The problem at this site on hydantoin racemase from Alphaproteobacteria is how to get a specific grip on a greasy surface. It consists largely of helices rich in methionine, leucine and alanine, bordered by loops that expose backbone carbonyls and amides. Flexible nonpolar side chains can mould themselves to many partners, while the polar groups need a partner at the right distance and angle.

The target sequence is: MIGPGRASVLMAMMLGNRFSILTMWQKWRHLYDKTLSDLGMTAACASIRSIDLAPDNLGLLDGKEDAIFPLLEAEAKRAITEDRAEVILLGSTTMHQAHAHLSATLDVPVINPGPLSYKLLEAMLGLGLSHSRSAHPTSPVARDDMIVAMMTAAEAFKH

The starting design, a 63-residue minibinder, is: HKPFSNWGSLSREEKIELAKENFSVGFDNMMRALFGDYYDPEDEKAKALKKAIEEVALFALGL

The two are predicted to dock like this:
């Protein structure tokens, strides 16, 4: 998956006032800008920073992915100090290998976008199963998006 | 929100507690922005949702 899911952006907003997206390749900026615009959250994103490693060059690192950890750390530290990011959001699920390193070395939390959408769906289904014995949801059309999950729950609050 | 300074030097338990504190404020703010006065943080369904999403947040942080 390229780019953070909508759930990851909403999660970043719940944890801090400003977040920065850390990505591998600058040309993916347009995808992140679109996600932020669609959610109306462009102003909460302090920056989108990249180590500028094109996807085909990333493939050359197979088995050596930790060689990029210092590069990611340097850009993340600039986001914290220069852009005032309070949270770092990793821009791609393929960056999950760096998450433990960055979390141990950075002064702010780091969101791993991994299978976050599936984890959120599991949480919502668990709540639905414990409450839905009398009010079953009509369809699993609820996507992997936290906004949809929260809106589904809010409909349950309307009586 | 409380600032997260020194995150890398916090113990796992300290990270969890700080993340939970900031999540609680941020979740409530987002729910009020989305649902206004219909959001009741004391409602049992609201509490269950908040706890479930809190666990997702901790997972996303590697905690």
């Amino acid at each position: 998956m390229i780019g953070p899911g909508r759930a990851s952006v909403l999660m970043a907003m719940m944890l801090g006032n400003r977040f920065s997206i850390l990505t591998m390749w600058q040309k993916w900026r347009h995808l992140y800008d679109k996600t932020l615009s669609d959610l109306g959250m462009t102003a909460a994103c302090a920056s989108i920073r990249s180590i500028d490693l094109a996807p085909d060059n990333l493939g050359l690192l197979d088995g050596k992915e930790d060689a990029i950890f210092p590069l990611l750390e340097a850009e993340a530290k600039r986001a914290i100090t220069e852009d005032r990011a309070e949270v770092i959001l990793l821009g791609s699920t393929t960056m999950h290998q760096a998450h433990a390193h960055l979390s141990a070395t950075l002064d702010v939390p780091v969101i791993n976008p991994g299978p976050l959408s599936y984890k959120l769906l599991e949480a919502m289904l668990g709540l639905g199963l414990s409450h839905s014995r009398s009010a079953h949801p009509t369809s699993p059309v609820a996507r992997d998006d936290m906004i949809v999950a929260m809106m589904t729950a809010a409909e349950a609050f309307k009586h | 929100h409380k600032p997260f300074s020194n995150w890398g030097s916090l113990s796992r338990e300290e990270k969890i507690e700080l993340a939970k504190e900031n999540f609680s404020v941020g979740f409530d703010n987002m729910m009020r922005a989305l649902f206004g006065d219909y959001y009741d943080p004391e409602d049992e369904k609201a509490k269950a949702l908040k706890k479930a999403i809190e666990e997702v947040a901790l997972f996303a942080l590697g905690l």

The binder has an N-terminal loop followed by two helices joined by another loop. Every structure and binding outcome here is computed, and none is measured. Each variant is built on the best design so far, which I'll call the working design, and compared with it.

Swap in F4Y and the binder ends up a stronger binder in the prediction. The phenylalanine, in the N-terminal loop, lies against target L15 and P109. Tyrosine keeps that fit, reaches V108 and hydrogen-bonds to the backbone of L15, while binder N22 gives up its own bond to that backbone and H1 loses touch with L15. The likely advantage is that one side chain now both covers a nonpolar patch and anchors itself at its polar edge. F4Y joins the working design.

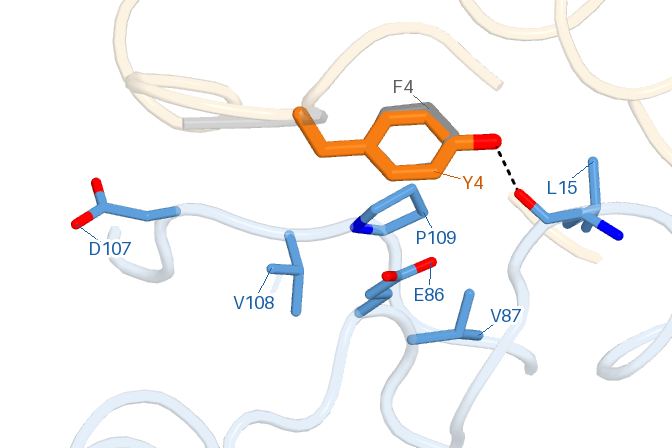
F4Y beside target L15, V108 and P109, with the old side chain in gray, the new one in orange and target residues in blue. In every panel, a dashed line is a polar contact in that particular model; a bond that most other predictions lack is treated as absent in the text.

Next is G8S, which is predicted to bind as strongly as the working design. In the same loop, glycine makes a backbone-to-backbone hydrogen bond with target L106. Serine instead touches T105 and hydrogen-bonds to D107, while binder W7 loses its backbone bond to D107. It looks like an even trade, and G8 stays.

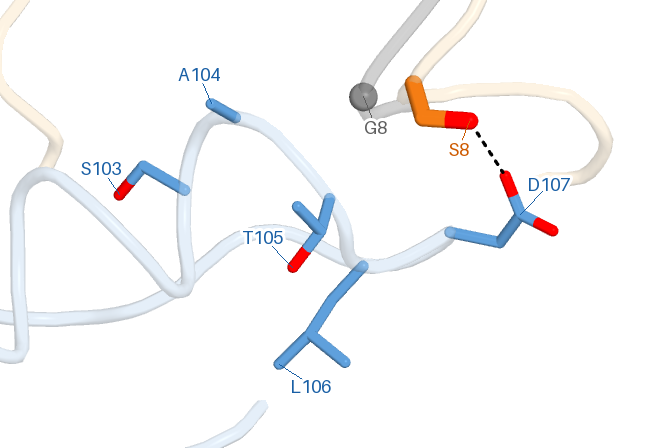
G8S near target T105, L106 and D107.

For the variant with A19K and A60D, we'd expect binding to be far weaker than the working design's. A19 in the first helix only grazes target L15, and A60 in the second shares a backbone hydrogen bond with N112. The variant has no reliably predicted pose, so there are no new contacts to read. Putting charges where small nonpolar residues approach the target could carry a heavy desolvation cost, but neither swap can be blamed individually. Both are dropped.

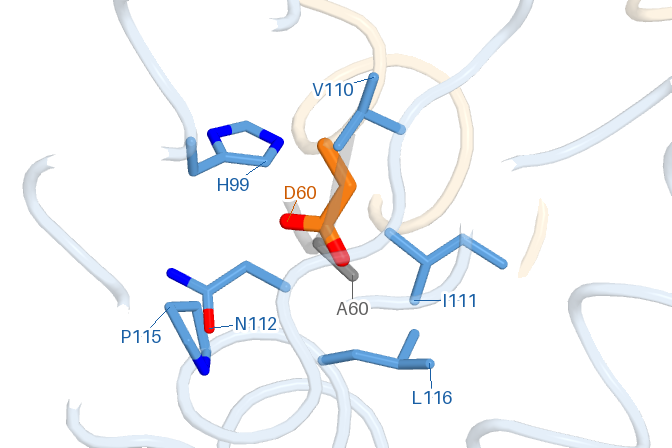
A60D with target H99, I111, N112, P115 and L116.

The modelled interaction between the target and the L49R variant is essentially unaffected. Leucine, on the second helix, rests against target A149, M150 and A153, whereas arginine lies against L129. Binder M30 and F35 lose some contact with the target's C-terminal helix, while H1 and I53 pick up L15 and M11. The gains may offset the losses, and L49 is retained.

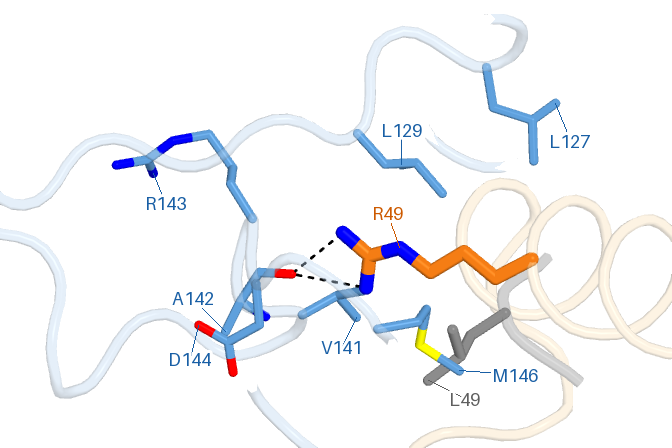
L49R with target L127, L129, D144 and M146.

Assuming the binder acquires Y38M, the complex is predicted to be as stable as before. This tyrosine in the loop between the helices just brushes target F157, and methionine finds no lasting contact. There seems to be little to lose here, and the swap is not kept.

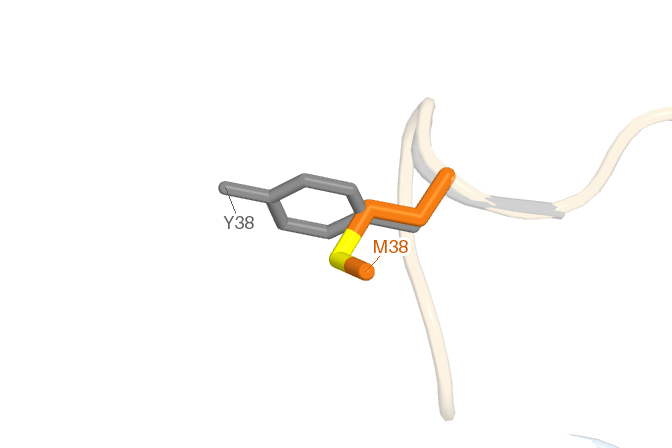
Y38M, with no target residue close enough to be drawn.

Think of K45Q as a neutral swap for predicted binding. Lysine on the second helix only skims target A156, and so does glutamine. The positive charge apparently contributes little at this edge of the interface. K45 stays.

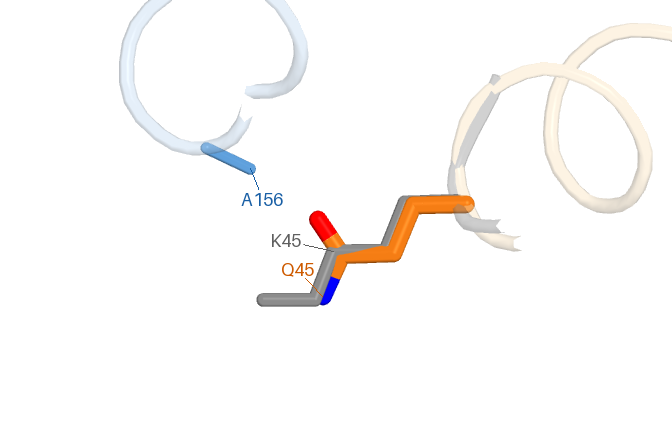
K45Q beside target A156.

Swap in Y38A and the binder is expected to bind just like the working design. The ring's faint contact with target F157 gives way to an equally faint one between alanine and K158. Together with the methionine result, this suggests that position 38 needs no large side chain for binding. The working design is unchanged.

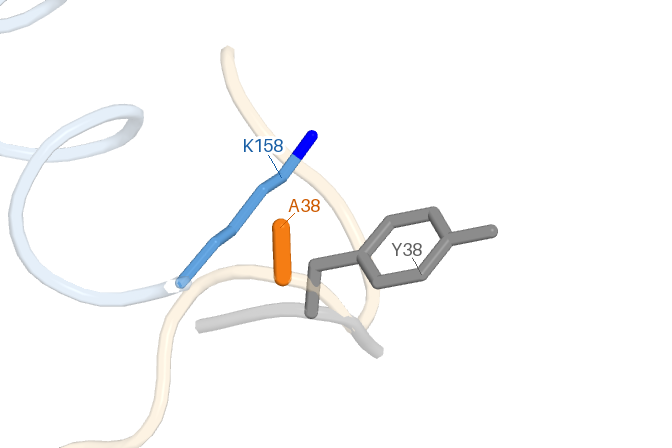
Y38A beside target K158.

Next come N6G and F59V together, and this binder is predicted to bind more strongly than the working design. Loop position 6 hardly meets target D107 as either asparagine or glycine. Near the end of the second helix, valine covers P115 and K119 just as phenylalanine does. Elsewhere, binder F23 gains target M11 and W7 loses its backbone bond to D107. A smaller side chain might let the helix seat better, or glycine might relax the loop, but the pair can't be separated here. Both are carried forward.

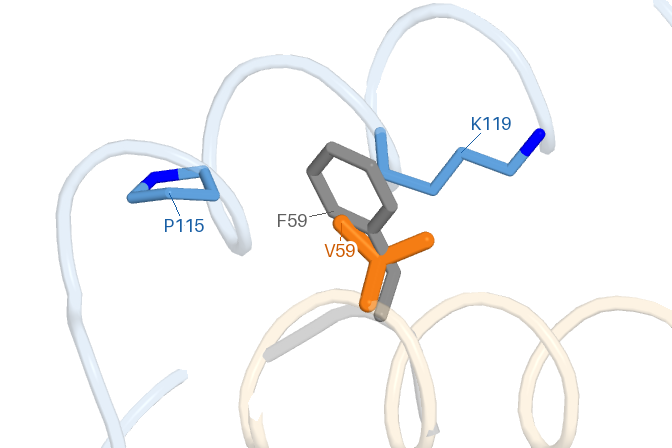
F59V against target P115 and K119.

For the variant with Y4F and V56A, we'd expect binding to be weaker than the working design's. Removing the hydroxyl at position 4 costs the bond to the target L15 backbone and the V108 contact, although binder N22 again bonds to L15. On the second helix, V56 nestles among target M11, L116, K119 and L120, and alanine reaches only the last two. The first variant already points to a cost for phenylalanine. An underfilled pocket at 56 may add to it, but that swap isn't tested alone. Neither is adopted.

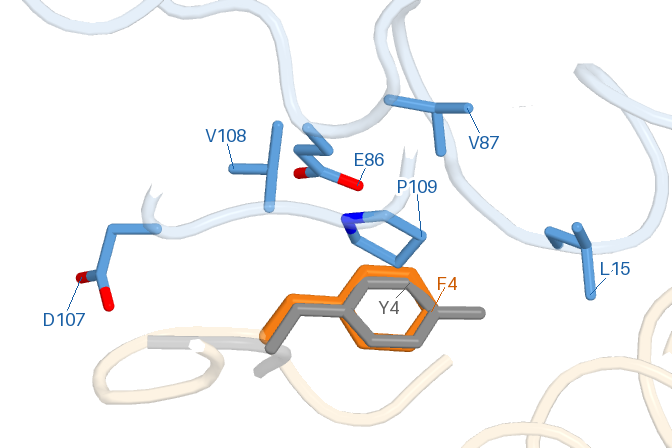
Y4F with target L15, V108 and P109.

The computed interaction between the target and the K15R variant is much the same. Lysine on the first helix hydrogen-bonds to the backbone of target S103, which arginine merely approaches. A bond this near the rim probably competes with water and is worth little. K15 remains.

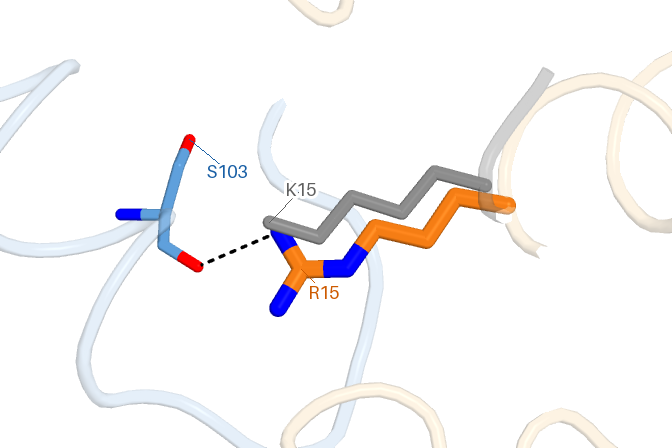
K15R beside target S103.

Assuming the binder acquires F23L, the modelled complex will be less stable. The ring projects from the first helix onto target M11 and M14. Leucine keeps M14 but exchanges M11 for L15. Contacts along the second helix shuffle too, with binder A52 leaving target L127 and V56 leaving L120, despite gains at L49, I53 and A60. Methionine sits well against a broad aromatic face, which is probably what leucine fails to supply. F23 stays.

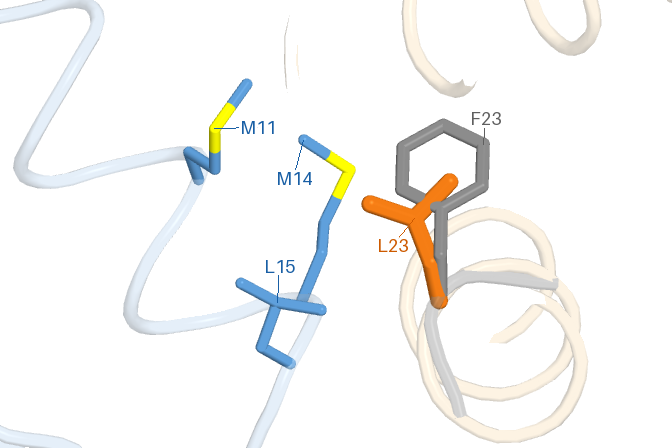
F23L among target M11, M14 and L15.

Think of G8S, now tried on the updated working design, as neutral for predicted binding. Serine again replaces glycine's backbone bond to target L106 with a touch on T105 and a hydrogen bond to D107. Either way of fastening this loop seems to serve, and glycine is kept.

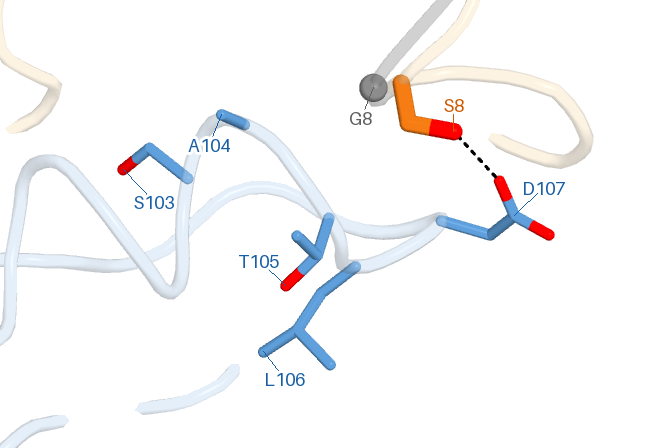
G8S alongside target T105, L106 and D107.

Swap in K45N and predicted binding ends up level with the working design's. Asparagine is shorter than lysine and uncharged, yet it makes the same marginal contact with target A156. That agrees with the glutamine result, and the swap is set aside.

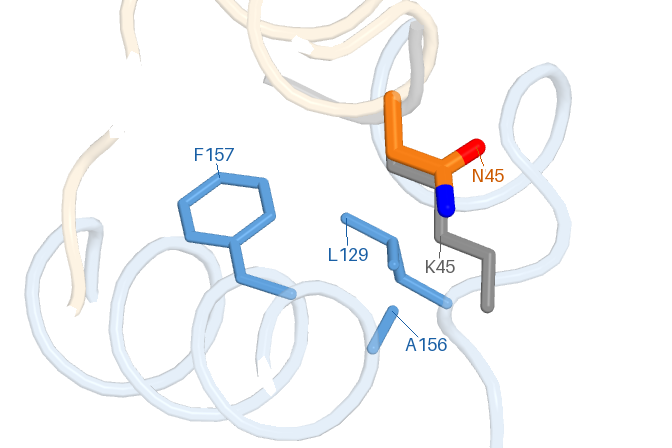
K45N near target L129, A156 and F157.

Next is Y39M, a binder computed to hold on as strongly as the working design. Tyrosine in the connecting loop leans on target F157, while methionine has no consistent partner, and binder F23 also loses M11. The contacts don't explain why these losses come at no apparent cost. Y39 is retained.

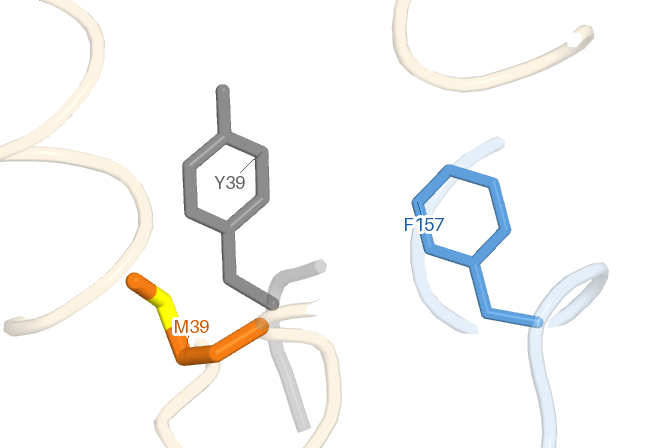
Y39M beside target F157.

For the H1S variant, we'd expect binding to be stronger than the working design's. Histidine at the binder's N-terminus hydrogen-bonds to target N17 and the backbone of M14, and it lies against G16. Serine does little more than graze N17. The contacts don't account for the gain, though pinning a bulky residue at a floppy chain end may cost more than its bonds return. H1S goes into the working design.

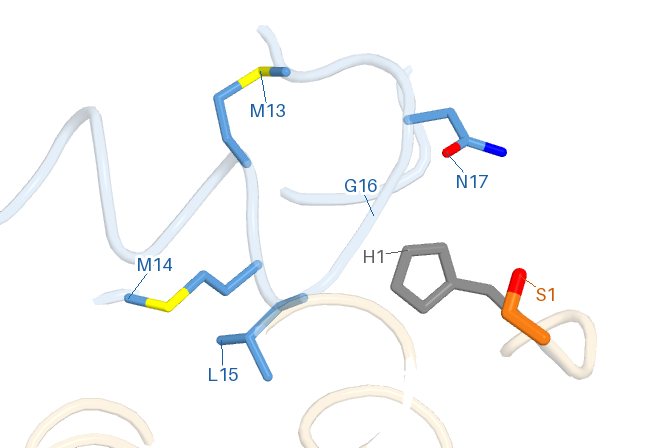
H1S near target M14, G16 and N17.

The interaction between the target and the A48I variant is predicted to be unaffected. Alanine on the second helix is only just within reach of target L127, and isoleucine gets no better purchase. Binder Y39 and D43 lose F157, P3 gains E86, and G8 moves its backbone bond from L106 to D107. Extra nonpolar bulk seems to buy nothing here, so A48 stays.

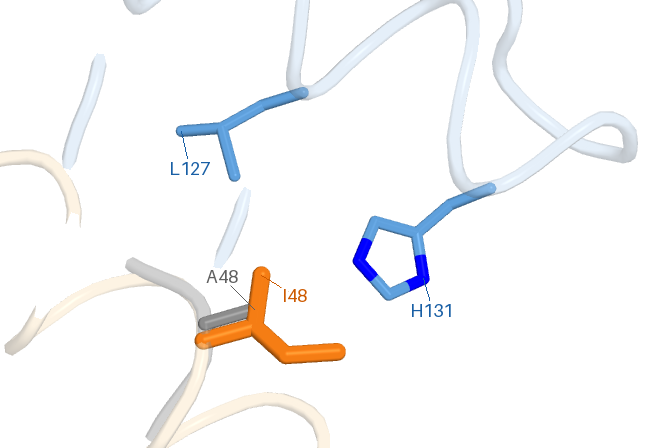
A48I near target L127 and H131.

Assuming the binder acquires Y4F and V59F, the complex is expected to be far less stable. Phenylalanine at position 4 loses the hydrogen bond and the contacts with target L15 and P109, ending up loosely beside D107 and V108. At 59, the ring meets the same P115 and K119 as valine. The displaced residue 4 fits the idea that the hydroxyl holds this loop in place, but the size of the drop belongs to the pair. Both swaps are discarded.

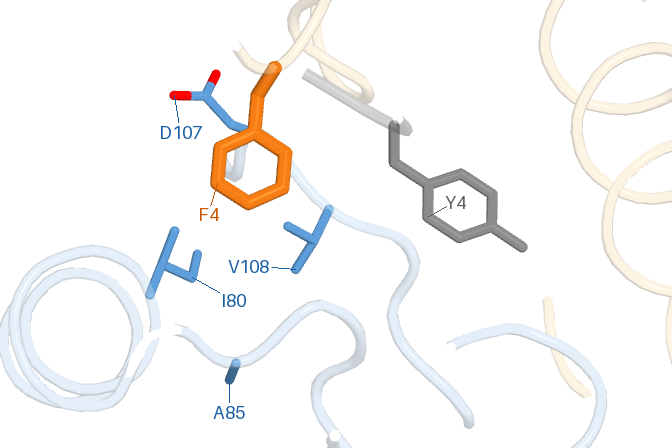
Y4F with target I80, A85, D107 and V108, the old binder being laid onto the new pose.

Think of W7F with A46G as a neutral pair for predicted binding. In the N-terminal loop, phenylalanine loses tryptophan's hydrogen bond to target S103 but keeps the backbone bond to D107 and still covers D107, V108 and P109. On the second helix, glycine gives up most of alanine's contact with F157. The smaller ring appears to do the essential job at position 7. Neither swap is kept.

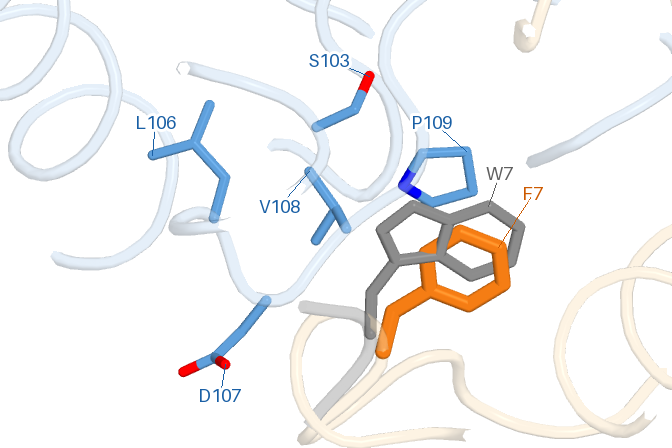
W7F with target S103, D107, V108 and P109.

Swap in W7F with K45R and the binder is predicted to bind just like the working design. Phenylalanine again covers target D107, V108 and P109, this time without the bond to either S103 or the D107 backbone, while binder G8 gains a bond to D107. Arginine at 45 reaches far enough to hydrogen-bond to the backbone of A156, which lysine only skims. These small changes may cancel or simply matter little, and the working design stands.

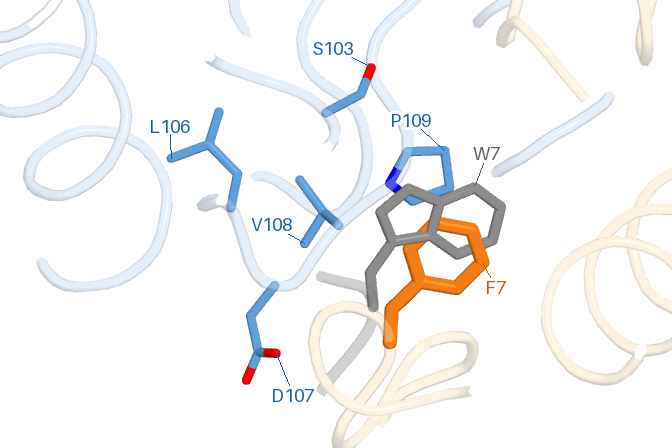
W7F next to target S103, L106, D107, V108 and P109.

The best design overall carries H1S, F4Y, N6G and F59V. It is predicted to bind far better than the starting design, and its interface is modelled with confidence.

Its sequence is: SKPYSGWGSLSREEKIELAKENFSVGFDNMMRALFGDYYDPEDEKAKALKKAIEEVALVALGL

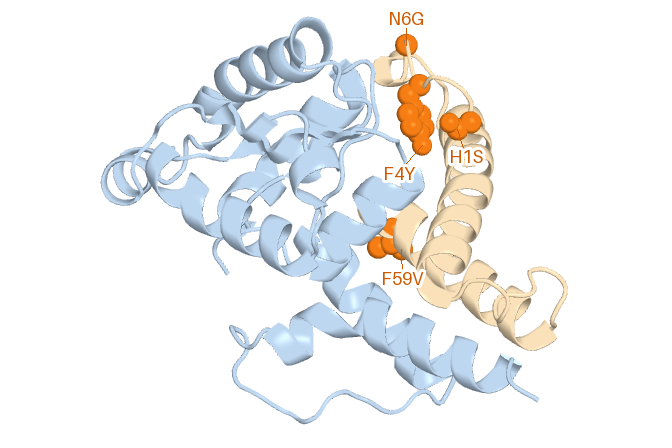
The whole final complex, with the target in pale blue, the binder in pale orange and the side chains that differ from the start as orange spheres.

What the predictions favor on this target is a broad nonpolar face with a well-placed polar anchor at its edge. The clearest single-swap evidence is for tyrosine at binder position 4, covering target L15 and P109 while bonding to the L15 backbone, and for an aromatic ring at 23 against M11 and M14. Serine is preferred to histidine at position 1. Position 7 accepts tryptophan or phenylalanine over V108 and P109, at least in the pairs tried. Valine at 56, glycine at 6 and valine at 59 are also favored, though only on the evidence of paired swaps.

The rest of the modelled face is largely untested: binder F27, M30, M31, L34 and F35 spread across the target's M14 and M150 patches, while A57 and L61 meet M11, L15 and I111. I'd keep those nonpolar. Positions 8, 15, 38, 39, 45, 48 and 49 tolerate the swaps tried, with no predicted gain from added bulk or different hydrogen bonds. The things to avoid are removing the hydroxyl at 4, replacing the ring at 23 with leucine, and putting charges at 19 and 60 together.